Researcher: The target is a bacterial DUF4160 domain-containing protein: MAKVLREQGFRAVVYPNDHRPAHVHVIEAESEAVFDLHCPGGPPALRENYGFSRQDLRKIETILSRQITDICERWRAIHGAA

The starting antibody Fv, numbered sequentially along each chain, is: VH: EVQLVESGGGLIQPGGSLRLSCAASGLTISDYKMSWVRQAPGKGLEWVSVILYDGRTHYADSVKGRFTISRDNSKNTLYLQMNSLRAEDTAVYYCARLDLGLDSWGQGTLVTVSS VL: DIQMTQSPSSLSASVGDRVTITCQASQDINKSLNWYQQKPGKAPKLLIYDASNLHTGVPSRFSGSGSGTDFTFTISSLQPEDIATYYCQQGLTVPFTFGQGTRLEIK

The two are predicted to dock like this:
């Protein structure tokens, strides 16, 4: 897996064997959320949630939106052009 | 071709334990989220549990604390350890791959919990 | 938990009919809604994921639409082999809840 971000206790990772469309896994403790990135400019959208609260999901969305360009570039580097 | 084959079901008394197995072929189970779903006789589908890529797990409230999902990657096999079984756990238990939806299912194994 | 309510609970239709089943979520689930077919004595089979995408190998007479809380599943021209129970399921957040099912019979 490729770690693409760590902020506020969240880490965002991209798995090399993941499927399209472009997405990221956000992990903290036992919780995980999967966001569709909608590259190149977002907006990131929740696809799957495993245990995060709505408050946490809003924080995650804000973090991802702020860094969407870098995250999308990292996705492309790992998986190639969509 | 993807195949999922459940085993380990049977008749058990309340309070008993069973371990279900799901042998996978045509896919590497560590590459996917894997799930258990059950169906009581004549009833609808109920999601039971999921194991994520890195081994983290989530459960339905009705089984939390009693059931444990796990996998053995060297045997390409998913497990469901069921403890403190109750009559309401009587169901056909399916293993399924969770990708875009639950897109591959086994044939199911019947668990009957009865005195 | 997100409740999923299907309508109708059962229906009968003739070969060639257009069949429509609806599913309502108790909360906004975006497009994270899947449809499954289950024939008697068989495991469920994924037909549609993310509200509107046909799973590989699913005939084009099956379709889905919707977003938010209201979703529709359609069989454009009912075939004899479509006798089954159909389930919607929200895939947005655990626990991944199913609708109660819709039993479809051929007249």
């Amino acid at each position: 897996m490729a770690k693409v971000l760590r902020e506020q206790g969240f880490r965002a990772v991209v798995y090399p064997n993941d499927h399209r469309p472009a997405h990221v896994h956000v992990i903290e403790a036992e919780s995980e959320a999967v966001f569709d990135l909608h590259c190149p400019g977002g907006p990131p959208a929740l696809r799957e949630n495993y245990g995060f609260s709505r408050q946490d999901l809003r924080k995650i969305e804000t973090i991802l939106s702020r860094q969407i360009t870098d995250i999308c570039e990292r996705w492309r580097a790992i998986h190639g052009a969509a | 071709e993807v195949q999922l084959v459940e085993s380990g079901g049977g008749l058990i008394q309340p309070g008993g334990s069973l371990r279900l197995s799901c042998a996978a072929s045509g896919l590497t189970i560590s590459d996917y989220k894997m799930s258990w779903v059950r169906q009581a006789p004549g009833k609808g589908l109920e999601w039971v549990s999921v194991i994520l890529y890195d081994g983290r797990t989530h459960y339905a409230d009705s089984v939390k604390g009693r059931f444990t999902i796990s996998r053995d990657n060297s045997k390409n096999t998913l497990y469901l350890q069921m403890n403190s079984l109750r009559a309401e756990d009587t169901a056909v238990y399916y293993c399924a791959r969770l990708d875009l939806g639950l897109d591959s299912w086994g044939q199911g194994t019947l668990v009957t919990v009865s005195s | 938990d997100i409740q999923m309510t299907q309508s109708p609970s059962s229906l009968s239709a003739s070969v060639g009919d257009r069949v429509t089943i609806t599913c309502q979520a108790s909360q906004d689930i975006n497009k994270s809604l899947n449809w499954y077919q289950q024939k008697p004595g068989k495991a469920p089979k994924l037909l549609i994921y993310d509200a509107s995408n046909l799973h590989t190998g699913v005939p084009s007479r099956f379709s889905g639409s919707g977003s938010g809380t209201d979703f529709t599943f359609t069989i454009s021209s009912l075939q004899p082999e479509d006798i089954a129970t159909y389930y919607c399921q929200q895939g947005l957040t655990v626990p991944f809840t199913f609708g109660q099912g819709t039993r479809l019979e051929i007249k």

Modeller: All structures and outcomes here are model predictions, untested by experiment.

Researcher: In CDR-H3, H:Asp99 hydrogen-bonds to the target's His19. What happens to binding with H:p.Asp99Tyr?

Modeller: It is predicted to improve, making this candidate the running best. The tyrosine lies against Arg20 and hydrogen-bonds to it through the backbone. An aromatic face probably suits arginine's long, flat-ended side chain.

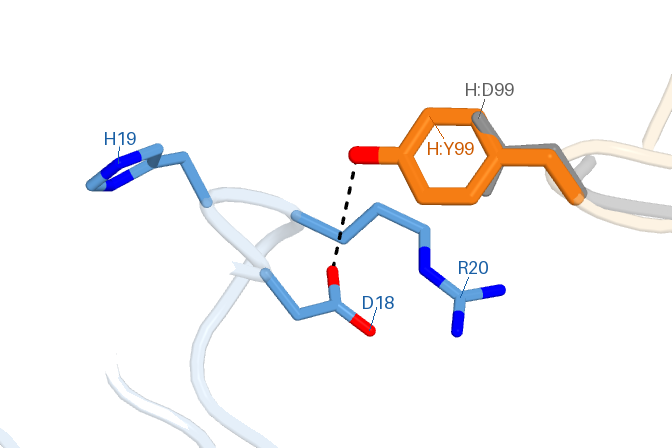
H:p.Asp99Tyr beside Asp18, His19 and Arg20, with the old side chain gray, the new one orange and the target blue. In every panel, a dashed line is a polar contact in that particular model; the description keeps to bonds found in a majority of the models.

Researcher: H:Lys33, in CDR-H1, forms salt bridges with the target's Glu32 and Glu48 and touches Tyr50. If we make H:p.Lys33Arg, do we lose affinity?

Modeller: Yes, predicted affinity falls. Arginine keeps Glu48 and hydrogen-bonds to Tyr50, but loses Glu32 and approaches the positive Arg20, probably a poor trade here.

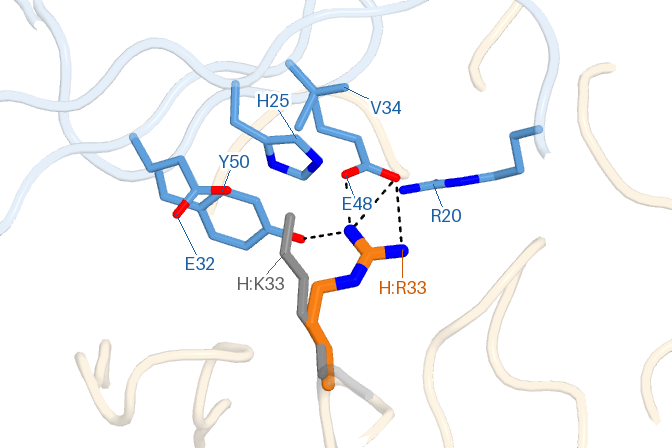
H:p.Lys33Arg near Arg20, Glu32, Glu48 and Tyr50.

Researcher: In CDR-H2, H:Arg56 pairs with Glu32, while H:His58 contacts Glu30's backbone and Tyr50. L:Gln27, in CDR-L1, grazes Arg54. Does H:p.Lys33Met + H:p.Arg56Tyr + H:p.His58Ile + L:p.Gln27Tyr improve recognition?

Modeller: No, modelled recognition is far worse, with no reliable pose. Removing two positive charges from an acidic patch is a plausible cause, though the replacements are confounded.

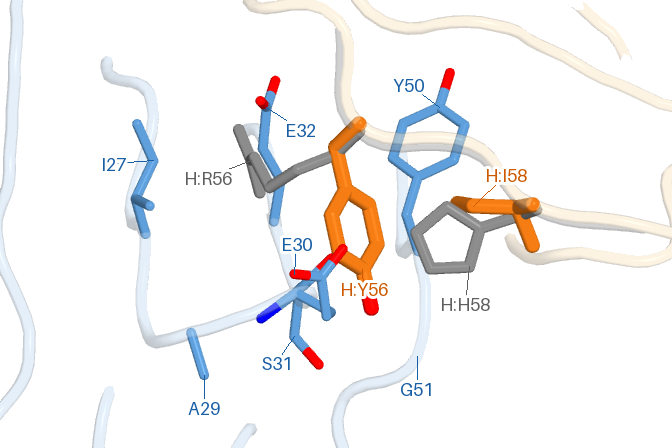
H:p.Arg56Tyr + H:p.His58Ile overlaid on the earlier pose, near Glu30, Glu32 and Tyr50.

Researcher: H:Leu100, in CDR-H3, rests against Arg20. What does H:p.Leu100His do to binding?

Modeller: Computed binding weakens. Histidine makes no lasting contact, and H:Tyr53 leaves the target's His25. A greasy side chain may fit better along Arg20.

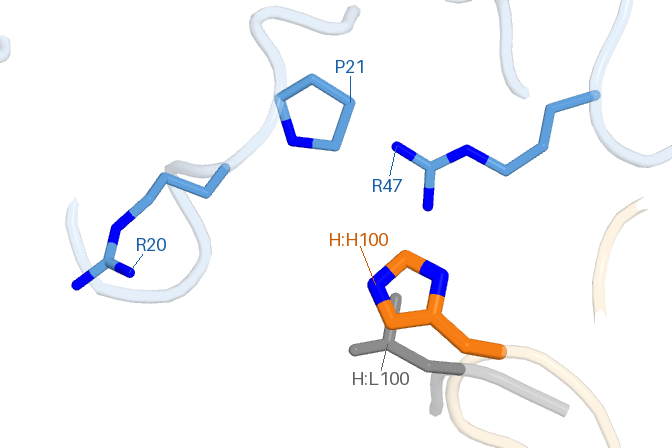
H:p.Leu100His near Arg20, Pro21 and Arg47.

Researcher: Besides pairing with Glu32, H:Arg56 touches Ile27 and Glu30 and hydrogen-bonds to the Glu30 and Ser31 backbone. Does H:p.Arg56Tyr alone cost affinity?

Modeller: Yes, predicted affinity drops sharply, and the docking becomes uncertain. Tyrosine presumably cannot replace both the charge and arginine's several hydrogen-bond donors.

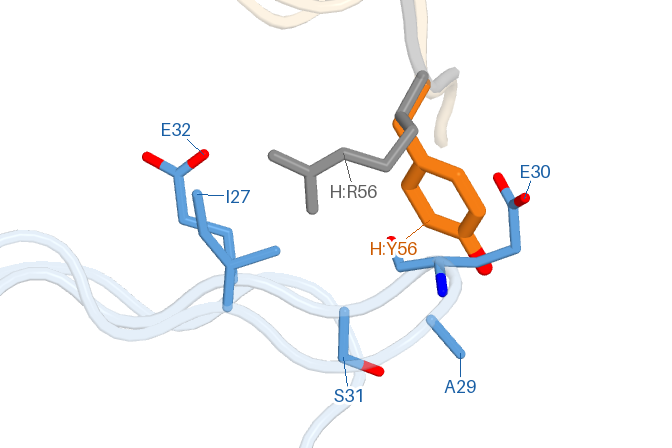
H:p.Arg56Tyr overlaid on the earlier pose, near Ile27, Glu30, Ser31 and Glu32.

Researcher: H:Tyr99 lies against Arg20. Does H:p.Tyr99Ile improve recognition?

Modeller: No, predicted recognition worsens. Isoleucine leaves Arg20 and only brushes Glu48, although H:Leu100 gains Arg47. A short, branched chain seems a poor substitute for the ring.

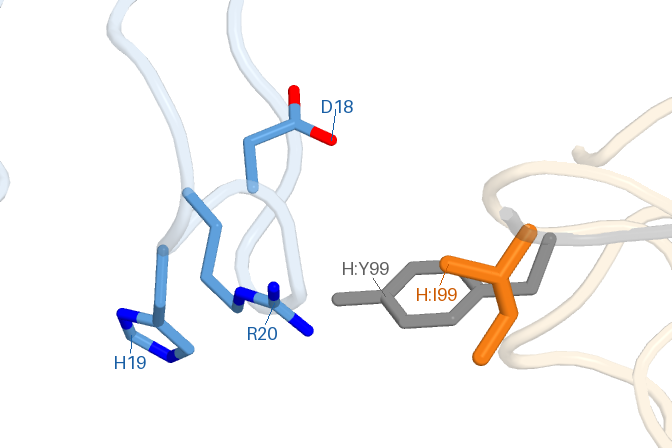
H:p.Tyr99Ile beside Asp18, His19 and Arg20.

Researcher: H:His58 hydrogen-bonds to Glu30's backbone and leans on Tyr50. What happens with H:p.His58Arg?

Modeller: Modelled binding gets weaker. Arginine bonds to both residues' backbones, but the packing on Tyr50 goes, and H:Val50, H:Leu52 and H:Arg56 each lose a contact. That loosening probably outweighs new hydrogen bonds elsewhere.

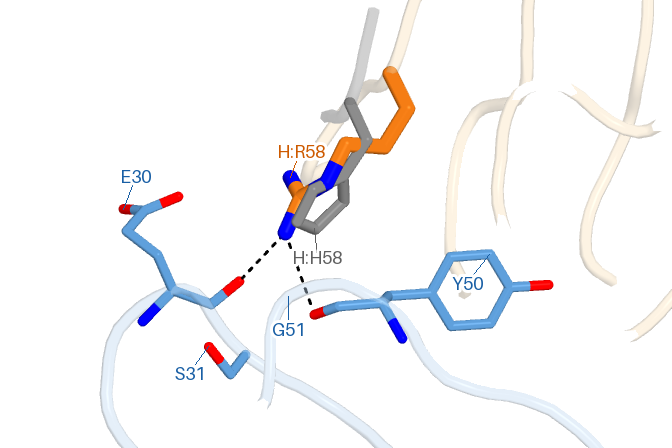
H:p.His58Arg near Glu30, Ser31, Tyr50 and Gly51.

Researcher: Returning to H:Tyr99 and its Arg20 contact, do we lose affinity with H:p.Tyr99Leu?

Modeller: Yes, computed affinity falls. Leucine finds no stable partner, and H:Lys33 loses its Glu32 bridge. Hydrophobicity alone appears insufficient.

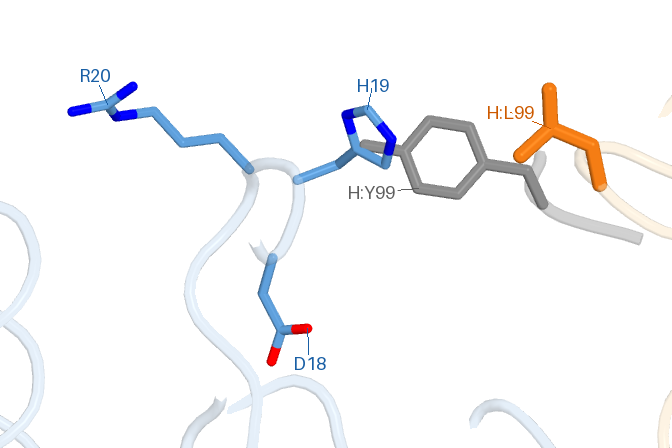
H:p.Tyr99Leu beside Asp18, His19 and Arg20.

Researcher: In CDR-L3, L:Leu92 touches Leu46 and pairs backbones with Asn49, while L:Phe96 meets Tyr50. Does H:p.Lys33Met + H:p.Leu100Tyr + L:p.Leu92Asn + L:p.Phe96Val improve recognition?

Modeller: No, predicted recognition is much worse, without a credible pose. Salt bridges and hydrophobic packing are disturbed together, so no single replacement can be blamed.

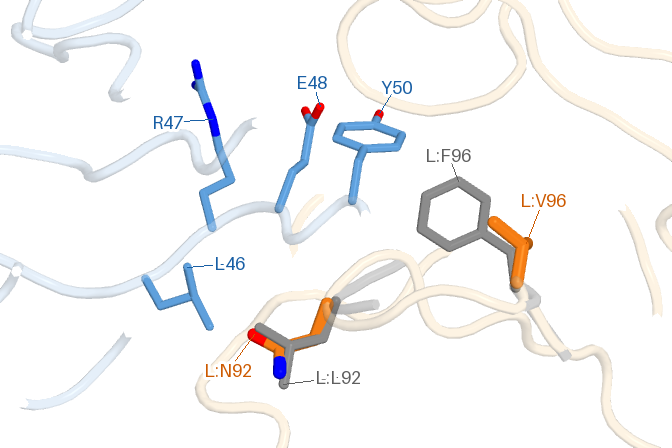
L:p.Leu92Asn + L:p.Phe96Val overlaid on the earlier pose, near Leu46 and Tyr50.

Researcher: H:Tyr99 has its ring against Arg20. What happens with H:p.Tyr99Phe?

Modeller: Binding is expected to weaken. Phenylalanine keeps both the packing and the backbone hydrogen bond. The hydroxyl seems to matter, but the contacts don't show why.

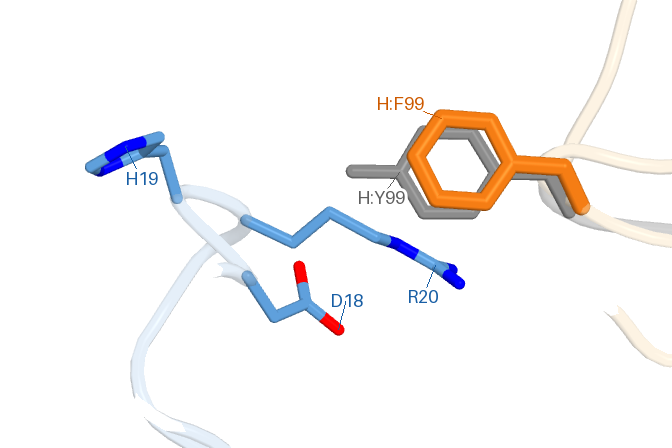
H:p.Tyr99Phe beside Asp18, His19 and Arg20.

Researcher: H:Val50, L:Val94 and L:Phe96 surround Tyr50, and L:Gln27 skims Arg54. Do we lose affinity with H:p.Val50Thr + L:p.Gln27Leu + L:p.Val94Ala + L:p.Phe96Ile?

Modeller: Yes, predicted affinity declines. Threonine adds a hydrogen bond to Tyr50 and alanine keeps the backbone pairing with Asn49, but isoleucine hardly reaches Tyr50, and L:Thr93 loses its bonds to Asn49. Collectively, the smaller side chains may loosen the pocket.

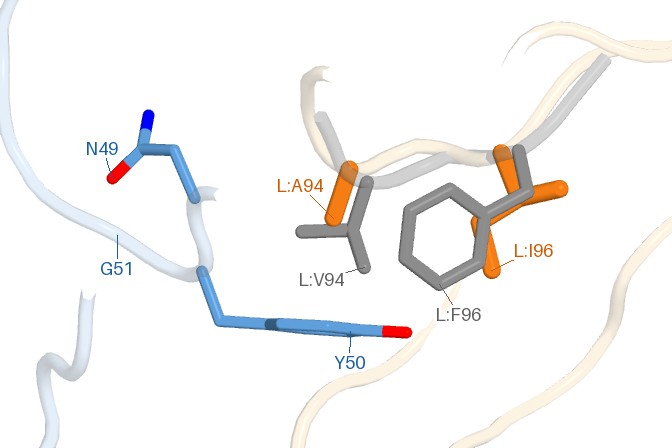
L:p.Val94Ala + L:p.Phe96Ile near Asn49, Tyr50 and Gly51.

Researcher: L:Gly91, in CDR-L3, lightly touches Arg47 and Glu48. Does H:p.Lys33Phe + H:p.Tyr99Gln + L:p.Gln27Asn + L:p.Gly91Asp improve recognition?

Modeller: No, modelled recognition is far poorer, and no dependable pose emerges. Losing the lysine and the tyrosine ring while adding an acid near Glu48 could all contribute.

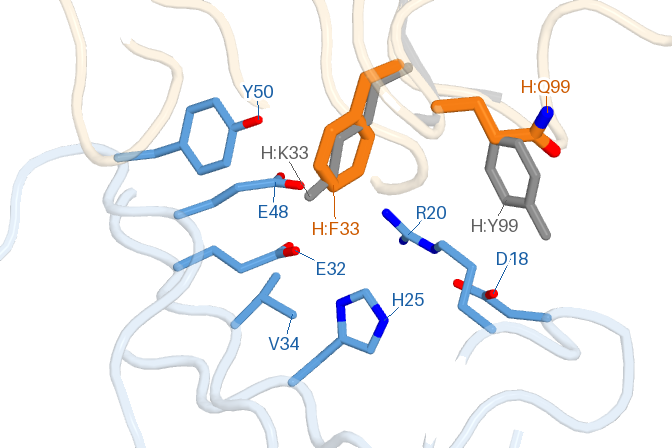
H:p.Lys33Phe + H:p.Tyr99Gln overlaid on the earlier pose, near Arg20, Glu32, Glu48 and Tyr50.

Researcher: L:Leu92 sits against Leu46, its backbone bonded to Asn49. What happens with L:p.Leu92Asp?

Modeller: Predicted binding becomes much weaker, with no settled pose. Burying a charge against Leu46 is probably costly and may disrupt the backbone pairing.

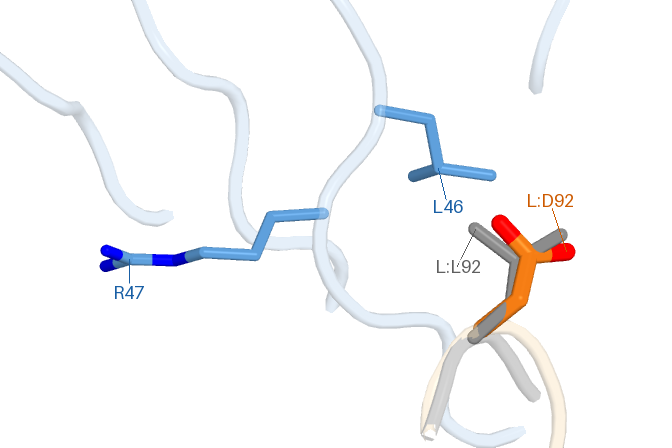
L:p.Leu92Asp overlaid on the earlier pose, near Leu46 and Arg47.

Researcher: L:Thr93, in CDR-L3, hydrogen-bonds to Asn49, while H:Lys33 holds the glutamates, H:Leu100 meets Arg20 and L:Phe96 meets Tyr50. Do we lose affinity with H:p.Lys33Arg + H:p.Leu100Met + L:p.Thr93His + L:p.Phe96Trp?

Modeller: No, we gain predicted affinity, and this candidate becomes the running best. Methionine stays on Arg20, histidine bonds to and packs against Asn49, and tryptophan meets Tyr50. Elsewhere, H:Tyr99 reaches Asp18 and L:Asn30 bonds to Leu46's backbone. H:Arg33 makes the same contacts as when it fared worse alone, so its companions may compensate, but none can be credited individually.

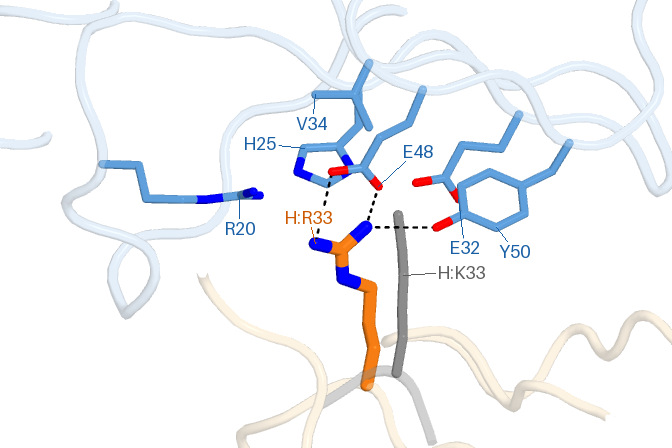
H:p.Lys33Arg in this combination, near Arg20, Glu32, Glu48 and Tyr50.

Researcher: L:Trp96 now presses on Tyr50. Does L:p.Trp96Leu improve recognition?

Modeller: No, computed recognition worsens greatly. Leucine makes no sustained contact, and H:Arg56 and H:Tyr99 lose packing too. Reaching Tyr50 from here seems to take a large ring.

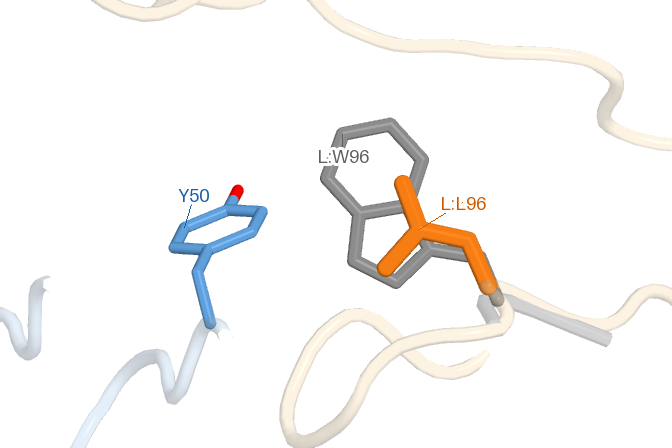
L:p.Trp96Leu beside Tyr50.

Researcher: H:Leu52, in CDR-H2, nestles against Glu32 and Tyr50. What happens with H:p.Leu52Tyr?

Modeller: Binding is predicted to be far weaker, with no trustworthy pose. The space is probably too tight for tyrosine.

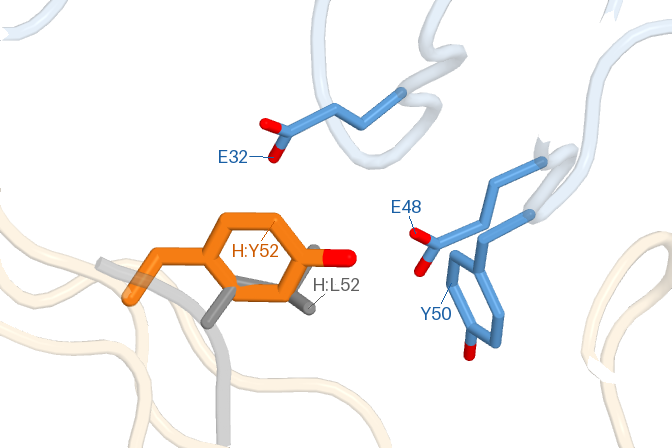
H:p.Leu52Tyr overlaid on the earlier pose, near Glu32, Glu48 and Tyr50.

Researcher: L:Ser32, in CDR-L1, hydrogen-bonds to Arg47's backbone. Do we lose affinity with L:p.Ser32Ile?

Modeller: No, modelled affinity rises, so this becomes the running best. Isoleucine packs against Arg47, which also gains H:Met100 and a salt bridge with L:Asp50. H:Tyr99 trades Asp18 packing for a bond to Arg20's backbone. Enclosing Arg47 probably repays the lost hydrogen bond.

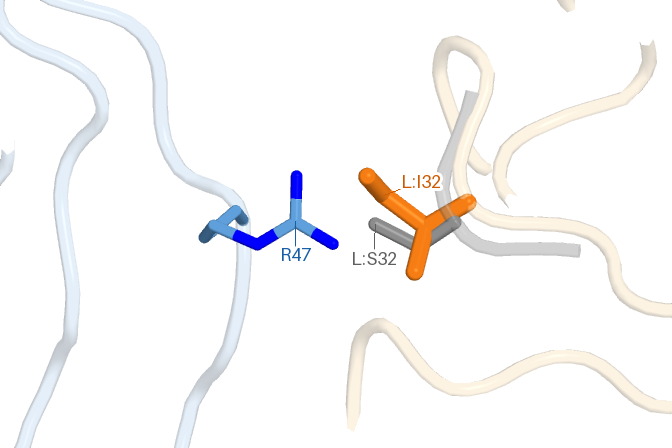
L:p.Ser32Ile beside Arg47.

Researcher: Which design is best overall?

Modeller: That last candidate, H:p.Lys33Arg + H:p.Asp99Tyr + H:p.Leu100Met + L:p.Ser32Ile + L:p.Thr93His + L:p.Phe96Trp. It is predicted to be far better than the start, with a confidently modelled interface: VH: EVQLVESGGGLIQPGGSLRLSCAASGLTISDYRMSWVRQAPGKGLEWVSVILYDGRTHYADSVKGRFTISRDNSKNTLYLQMNSLRAEDTAVYYCARLYMGLDSWGQGTLVTVSS VL: DIQMTQSPSSLSASVGDRVTITCQASQDINKILNWYQQKPGKAPKLLIYDASNLHTGVPSRFSGSGSGTDFTFTISSLQPEDIATYYCQQGLHVPWTFGQGTRLEIK

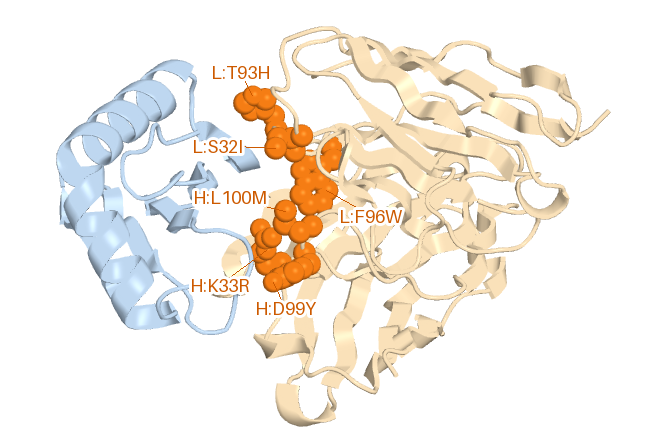
The final complex, with the target pale blue, the binder pale orange and the changed side chains as orange spheres.

Researcher: What does this target want from a binder?

Modeller: The predictions favor a snug pocket around its Tyr50, lined by H:Val50, H:Leu52, H:His58, L:Val94 and a large aromatic at L:96. Its glutamates favor positive partners: H:Arg56 for Glu32, and a basic residue at H:33 for Glu48, with arginine there faring well only in combination.

Arg20 and Arg47 favor packing along their side chains, from tyrosine at H:99, methionine or leucine at H:100 and isoleucine at L:32, with L:Asp50 pairing with Arg47's charge. CDR-L3 should keep its backbone bonds to Asn49 and leucine at L:92 against Leu46.

The predictions argue against removing those positive charges, putting an acid at L:92, crowding H:52, shrinking L:96, or giving up tyrosine at H:99, even for phenylalanine.